Side-chain replacements in an antibody Fv against a Cytophagales sorting domain protein

An aspartate on a short helix stands out in this site on the secretion system C-terminal sorting domain-containing protein from Cytophagales. A proline precedes it, and the neighbouring strands present a mix of aromatic, aliphatic and charged side chains.

Target sequence: MTKDELVIFYNEPDEKVYVKVPAGLETHYQLSNLSGKILQEAVHEKALHDFDLSGLPEGIYFVIVNQDDVIRSKKIIRNLD

Starting Fv: VH: QVQLQESGPGLVKPSETLSLTCTVSGFSVTSYHLHWVRQAPGKGLEWLGVIKRSGRTYYNTPFTSRLTISVDTSKNQFSLKLSSVTAADTAVYYCARMDDSTLGHWGQGTLVTVSS VL: EIVLTQSPDFQSVTPKEKVTITCRASQSVFYFLHWYQQKPDQSPKLLIKHADELESGIPSRFSGSGSGTDFTLTINSLEAEDAATYYCQQSVGFPLTFGQGTKLEIK

Co-folded model of the target and the binder:
């Protein structure tokens, strides 16, 4: 995936995880903690989605993206220094 | 209506502390990451630092020993203090709110001149 | 620190012509590259966020492109009101940095 690839990136300056996917496909976005509890989720067809982690404690999170039954995930490490 | 407004003295003597306040309306200072940016006359934009909604601060490297950014939640304000100023600190100072990784809302800016 | 280098520093342009301004980052900023317009004696105004997303209320003659290290701001048909200084800015890491600016003037 190049320009149309899945990109999951934790942007430390605004403490958001950004998820970029090809536009026009219904996509299910989830953020979970280490125990598997879903903390935030959304479903839409936009190419860009974000999760605001600024209210969450330090720790490990997972971003899970389901697009047309193709599931991709990424571990996010939130470190406040 | 989201608004930010800088206030403070326009003239500061060398070696003293420059102190500015940003008064905001339309949002709470505890809900957003809040930035200071400056621009020396005829020069480009220089990022100074941020106070995150958590209260944690990050300062641009040249300012780590002189800069303090803080929040007053009771007044819905955040402030900048820059100690030991010189003529090189003469600039227009802007406060700004971060939205979606961008600085989407800015104050009008206030000129601070450092002069004897 | 991520250095952003704009080109050109200055350009005098005829109305209705296409203008292209570039910004090159010293390391990848993915799509976290934003464009601001600053008119004399005014605060910067956000034009383009995330490389190619036009901010609400900005005329459609403005567009952005690029990813990684090479980015472009385009004004398809320059208007007189577009005379300003343009800055790129990255938000992928601290410190946040701006390009040195590109001043556009109307011939």

All structures and binding outcomes here come from prediction, and none from measurement. Binder residues carry the label VH or VL, and unlabelled residues belong to the target. Numbering runs sequentially along each chain and follows no antibody scheme. Each variant is compared with its parent, the best design so far.

The first variant combines VH Ser101Lys and VL Glu53Asp. VH Ser101, in CDR-H3, makes backbone hydrogen bonds with target Asp14 and Tyr18, while VL Glu53, in CDR-L2, only grazes Leu48. The variant scores far below the parent, and no reliable bound structure emerges. A long lysine may not fit where the loop lies so close to the target, although the two replacements are not separated.

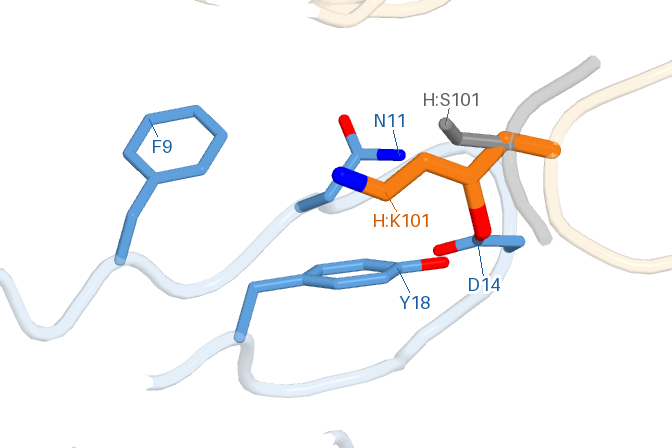
VH Ser101Lys near target Phe9, Asn11, Asp14 and Tyr18, with the old side chain gray, the new one orange and target residues blue. Each close-up shows one of several predicted models, with close polar atoms joined by dashes; the text follows the consensus of the predictions, so the two can differ.

Next come VH His33Ser and VH Lys52Tyr. The CDR-H1 histidine rests against target Asp14 and hydrogen-bonds to its backbone. The CDR-H2 lysine bonds to the Glu12 backbone and lies against Glu15, forming a salt bridge. Predicted binding is weaker, and the placement of the Fv becomes uncertain. Losing polar partners for this acidic stretch is a plausible cause, with either replacement potentially responsible.

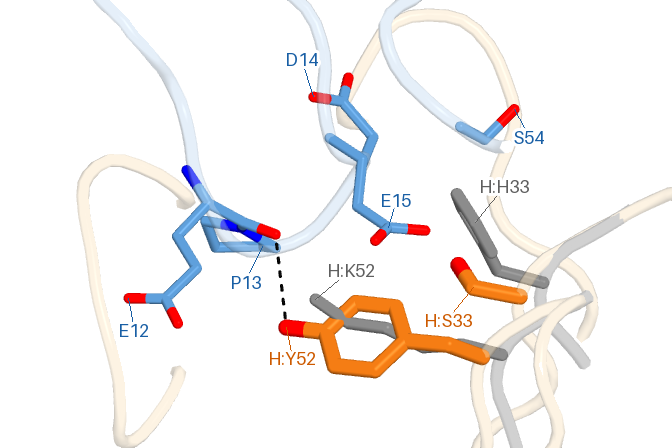
VH His33Ser and VH Lys52Tyr beside target Glu12, Pro13, Asp14 and Glu15.

VL Tyr31Phe removes the hydroxyl from a CDR-L1 ring that lies against target Lys20 and Leu48. This variant ranks better and becomes the parent. The phenylalanine keeps those contacts and adds Tyr18, suggesting that a wholly nonpolar ring settles more comfortably into this patch.

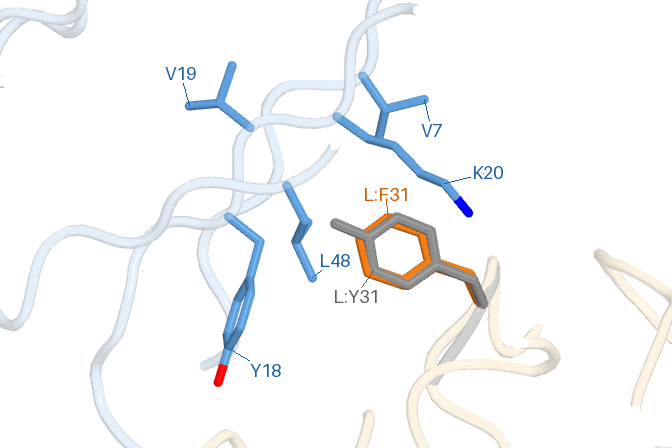
VL Tyr31Phe among target Tyr18, Lys20 and Leu48.

In CDR-L3, VL Val92Tyr and VL Phe94Met replace residues that sit against target Phe9 and Pro13, respectively. The ranking hardly moves, so the parent stays. Each new side chain keeps its predecessor's partner, which suggests some latitude in shape. Elsewhere, VH Ser101 gains packing against Asp14 and VH Lys52 loses its packing against Glu15.

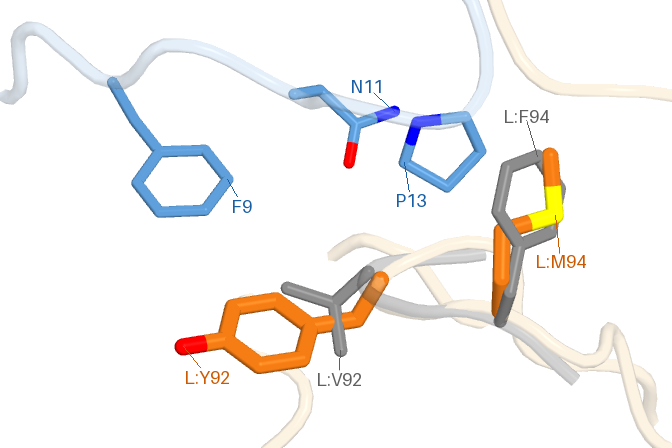
VL Val92Tyr and VL Phe94Met with target Phe9, Asn11 and Pro13.

Another variant pairs VL Gly93Met with VL Phe94Met. The glycine just brushes target Pro13, which the phenylalanine contacts more fully. Predicted binding is essentially unchanged, and neither replacement is kept. VL Met93 remains peripheral, while VL Met94 again meets the proline, apparently an adequate hydrophobic substitute for the ring.

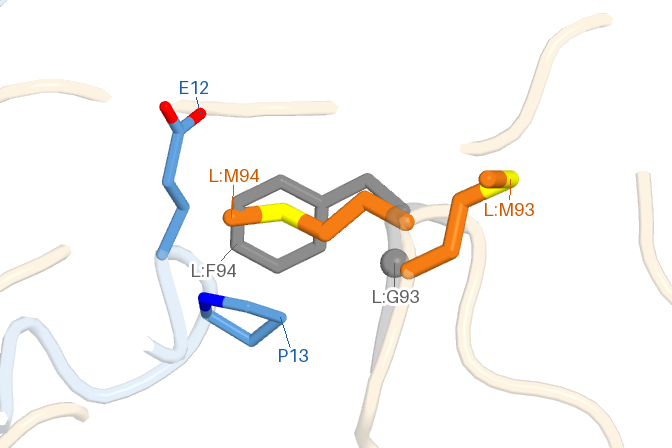
VL Gly93Met and VL Phe94Met near target Glu12 and Pro13.

VL Ser91Lys alters a CDR-L3 residue that makes a backbone hydrogen bond with target Asn11. The replacement is expected to reduce affinity sharply, and the complex cannot be modelled with confidence. Lysine could in principle make the same backbone bond, so the likelier problem is accommodating its bulk and charge.

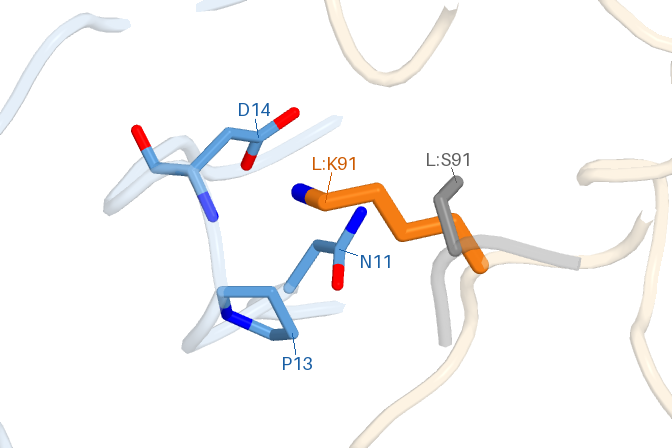
VL Ser91Lys beside target Asn11, Pro13 and Asp14.

VH Ser101Leu comes with VL Phe31Met. The serine has its backbone bonds with target Asp14 and Tyr18, and the ring touches Tyr18, Lys20 and Leu48. The pair ranks far worse, with no dependable geometry to inspect. Both variants that enlarge VH Ser101 thus fare badly, consistent with crowding, but each carries a second replacement, and here the lost ring could also matter.

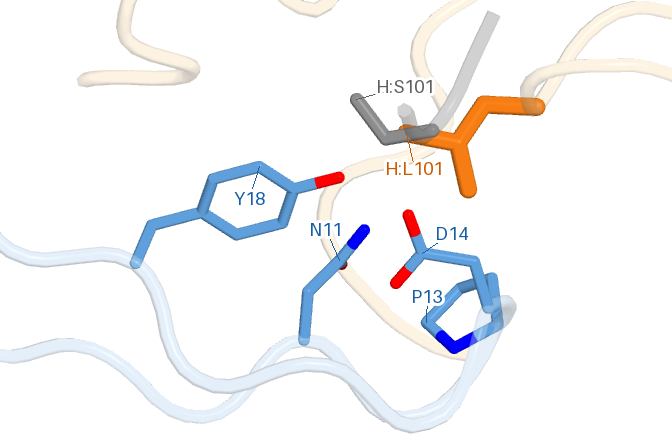
VH Ser101Leu near target Asn11, Pro13, Asp14 and Tyr18.

VL Phe31Lys changes only the ring that meets target Tyr18, Lys20 and Leu48. Predicted binding is much weaker. No trustworthy arrangement is found, but lysine presumably sacrifices aromatic packing while bringing positive charge close to Lys20.

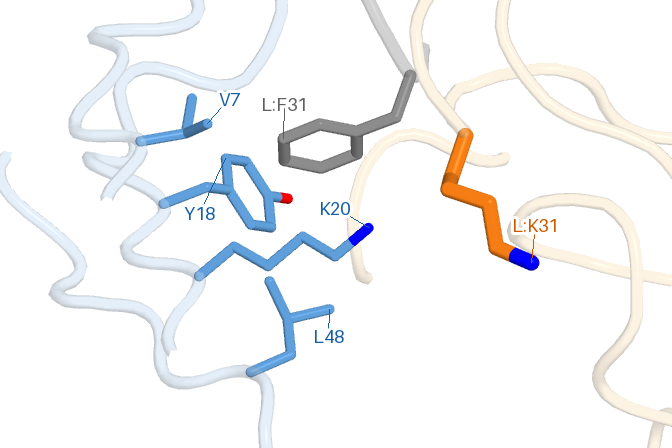
VL Phe31Lys with target Val7, Tyr18, Lys20 and Leu48.

One position along, VL Phe32Tyr adds a hydroxyl to a ring nestled against target Phe9, Asn11 and Tyr18. The variant scores far below the parent and yields no convincing complex. The hydroxyl may lack room, or be buried without a hydrogen-bond partner. Even a conservative replacement can be costly in a closely packed spot.

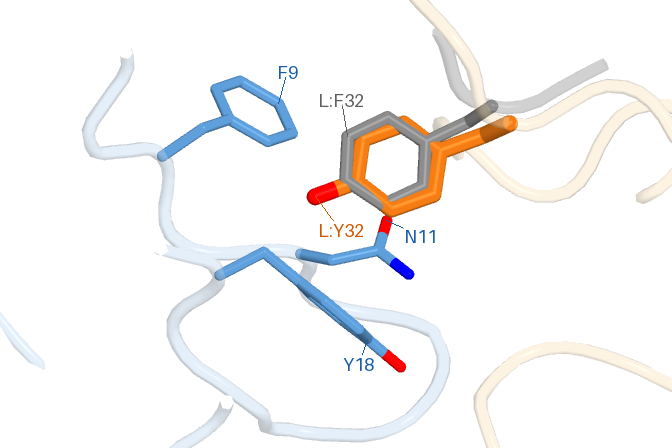
VL Phe32Tyr among target Phe9, Asn11 and Tyr18.

VH His33Leu replaces the histidine that leans on target Asp14 and bonds to its backbone. This is expected to hurt badly, and the binding mode is left unresolved. Leucine offers comparable bulk but no side-chain hydrogen bond. Together with the earlier serine variant, this suggests that the position needs both reach and polarity.

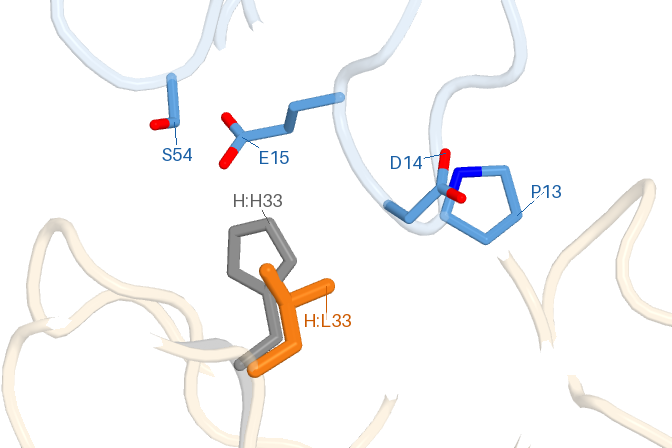
VH His33Leu beside target Pro13, Asp14 and Glu15.

VL Glu53Leu puts a hydrophobic residue where glutamate skims target Leu48. The variant ranks level with the parent and is not carried forward. Leucine makes equally slight contact, so this position probably lies too far out for its chemistry to count much.

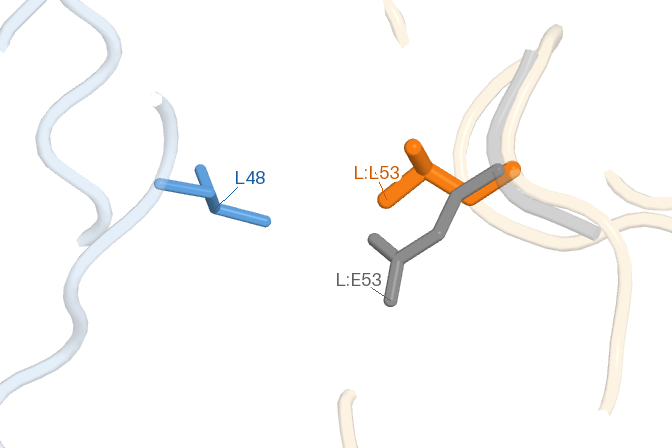
VL Glu53Leu near target Leu48.

VL Gly93Ala adds a methyl group at the fringe of target Pro13. Expected affinity is about the same, and the parent is retained. The contact stays marginal, while VH Ser101 gains packing against Asp14 and VL Leu96 loses its packing against Pro13. As with methionine, a side chain here appears to add little.

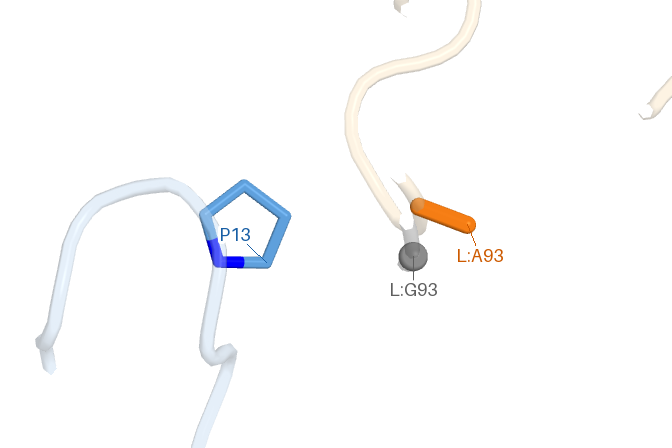
VL Gly93Ala next to target Pro13.

VH Asp100Lys reverses a charge in CDR-H3. The aspartate forms a salt bridge with target Lys16 but also sits near the negatively charged Asp50. The replacement is expected to enhance affinity, and this variant becomes the parent. The lysine forms a salt bridge with Asp50 and a backbone hydrogen bond with Tyr18. Turning repulsion from Asp50 into attraction apparently outweighs losing the Lys16 pairing.

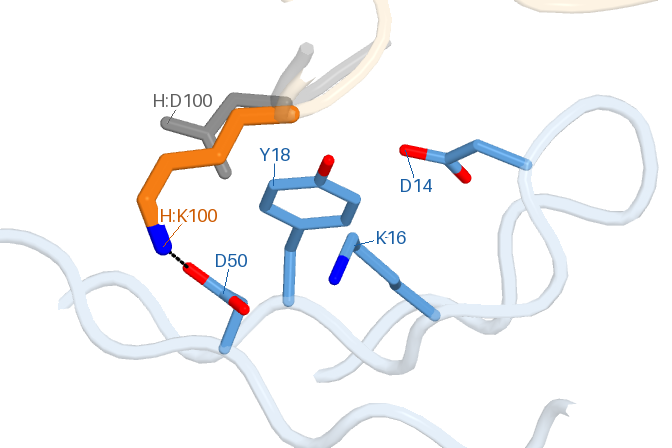
VH Asp100Lys with target Lys16, Tyr18 and Asp50.

VL Phe30Glu, in CDR-L1, is combined with VL Val92Tyr. Both original residues lie against target Phe9. The variant scores above the parent, and both replacements are carried forward. VL Tyr92 maintains contact with Phe9, whereas VL Glu30 gives it up and only brushes Val7. These contacts do not readily explain the gain. The tyrosine appeared earlier in a neutral pair, but neither replacement is tested alone, so the credit belongs to the combination.

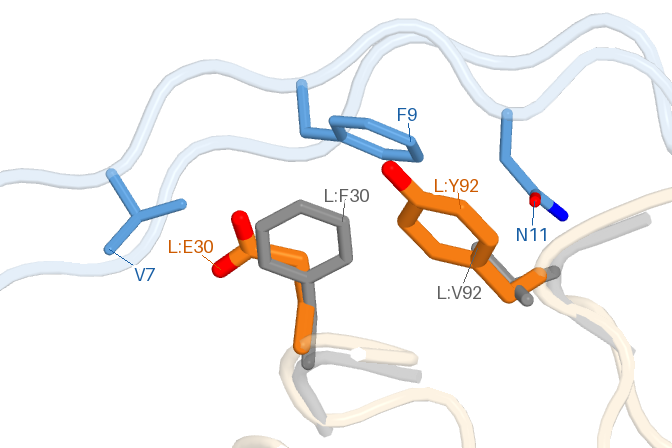
VL Phe30Glu and VL Val92Tyr near target Val7, Phe9 and Asn11.

VH Arg53Pro accompanies VL Tyr92Gly. The CDR-H2 arginine forms a salt bridge with target Asp52 and both touches and hydrogen-bonds to Ser54, while the tyrosine rests on Phe9. Predicted binding is about equal, so the parent stands. The proline merely grazes Glu15 and Ser54, as the glycine does Asn11 and Pro13. VH His33 trades its Asp14 backbone bond for bonding and packing with Glu15, and VH Lys52 loses its Glu12 bond and Glu15 packing. The rearrangement may compensate, or the lost contacts may contribute less than their appearance suggests.

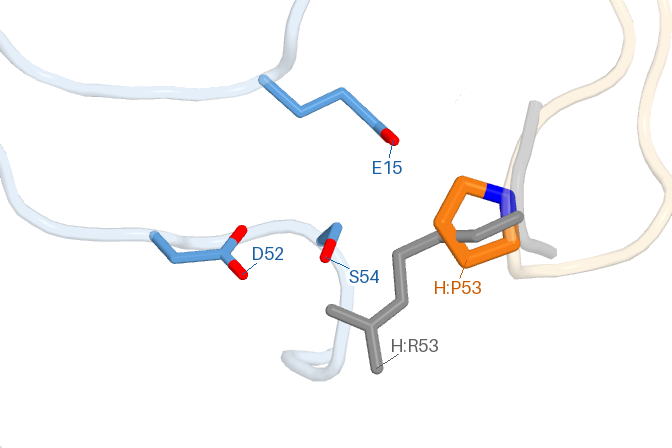
VH Arg53Pro beside target Glu15, Asp52 and Ser54.

The best design overall carries VH Asp100Lys, VL Phe30Glu, VL Tyr31Phe and VL Val92Tyr. It ranks far better than the starting Fv, and its interface is confidently predicted. In this model VH Lys100 keeps the Asp50 salt bridge despite lying near Lys16, though its backbone bond with Tyr18 is absent.

Final Fv: VH: QVQLQESGPGLVKPSETLSLTCTVSGFSVTSYHLHWVRQAPGKGLEWLGVIKRSGRTYYNTPFTSRLTISVDTSKNQFSLKLSSVTAADTAVYYCARMDKSTLGHWGQGTLVTVSS VL: EIVLTQSPDFQSVTPKEKVTITCRASQSVEFFLHWYQQKPDQSPKLLIKHADELESGIPSRFSGSGSGTDFTLTINSLEAEDAATYYCQQSYGFPLTFGQGTKLEIK

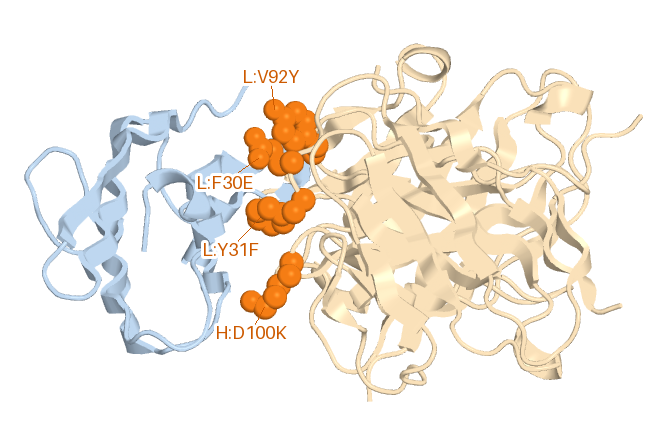
The final complex, with the target pale blue, the binder pale orange and side chains that differ from the start as orange spheres.

The predictions favor a binder that meets the target's acidic helix with polar groups and its strands with nonpolar rings. At the helix, that means histidine at VH 33 against Asp14, probably supported by lysine at VH 52 near Glu15. On the strands, it means phenylalanine at VL 31 and VL 32, around Tyr18, and lysine at VH 100 facing Asp50. Small serines suit the close backbone approaches at VL 91 and, less certainly, VH 101.

There appears to be more freedom at VH 53, VL 53 and VL 92 to 94, although glutamate at VL 30 with tyrosine at VL 92 is a favored pair. The predictions argue against long side chains in place of those serines, hydroxyls on the VL 31 and VL 32 rings, lysine at VL 31, and leucine in place of the hydrogen-bonding histidine at VH 33.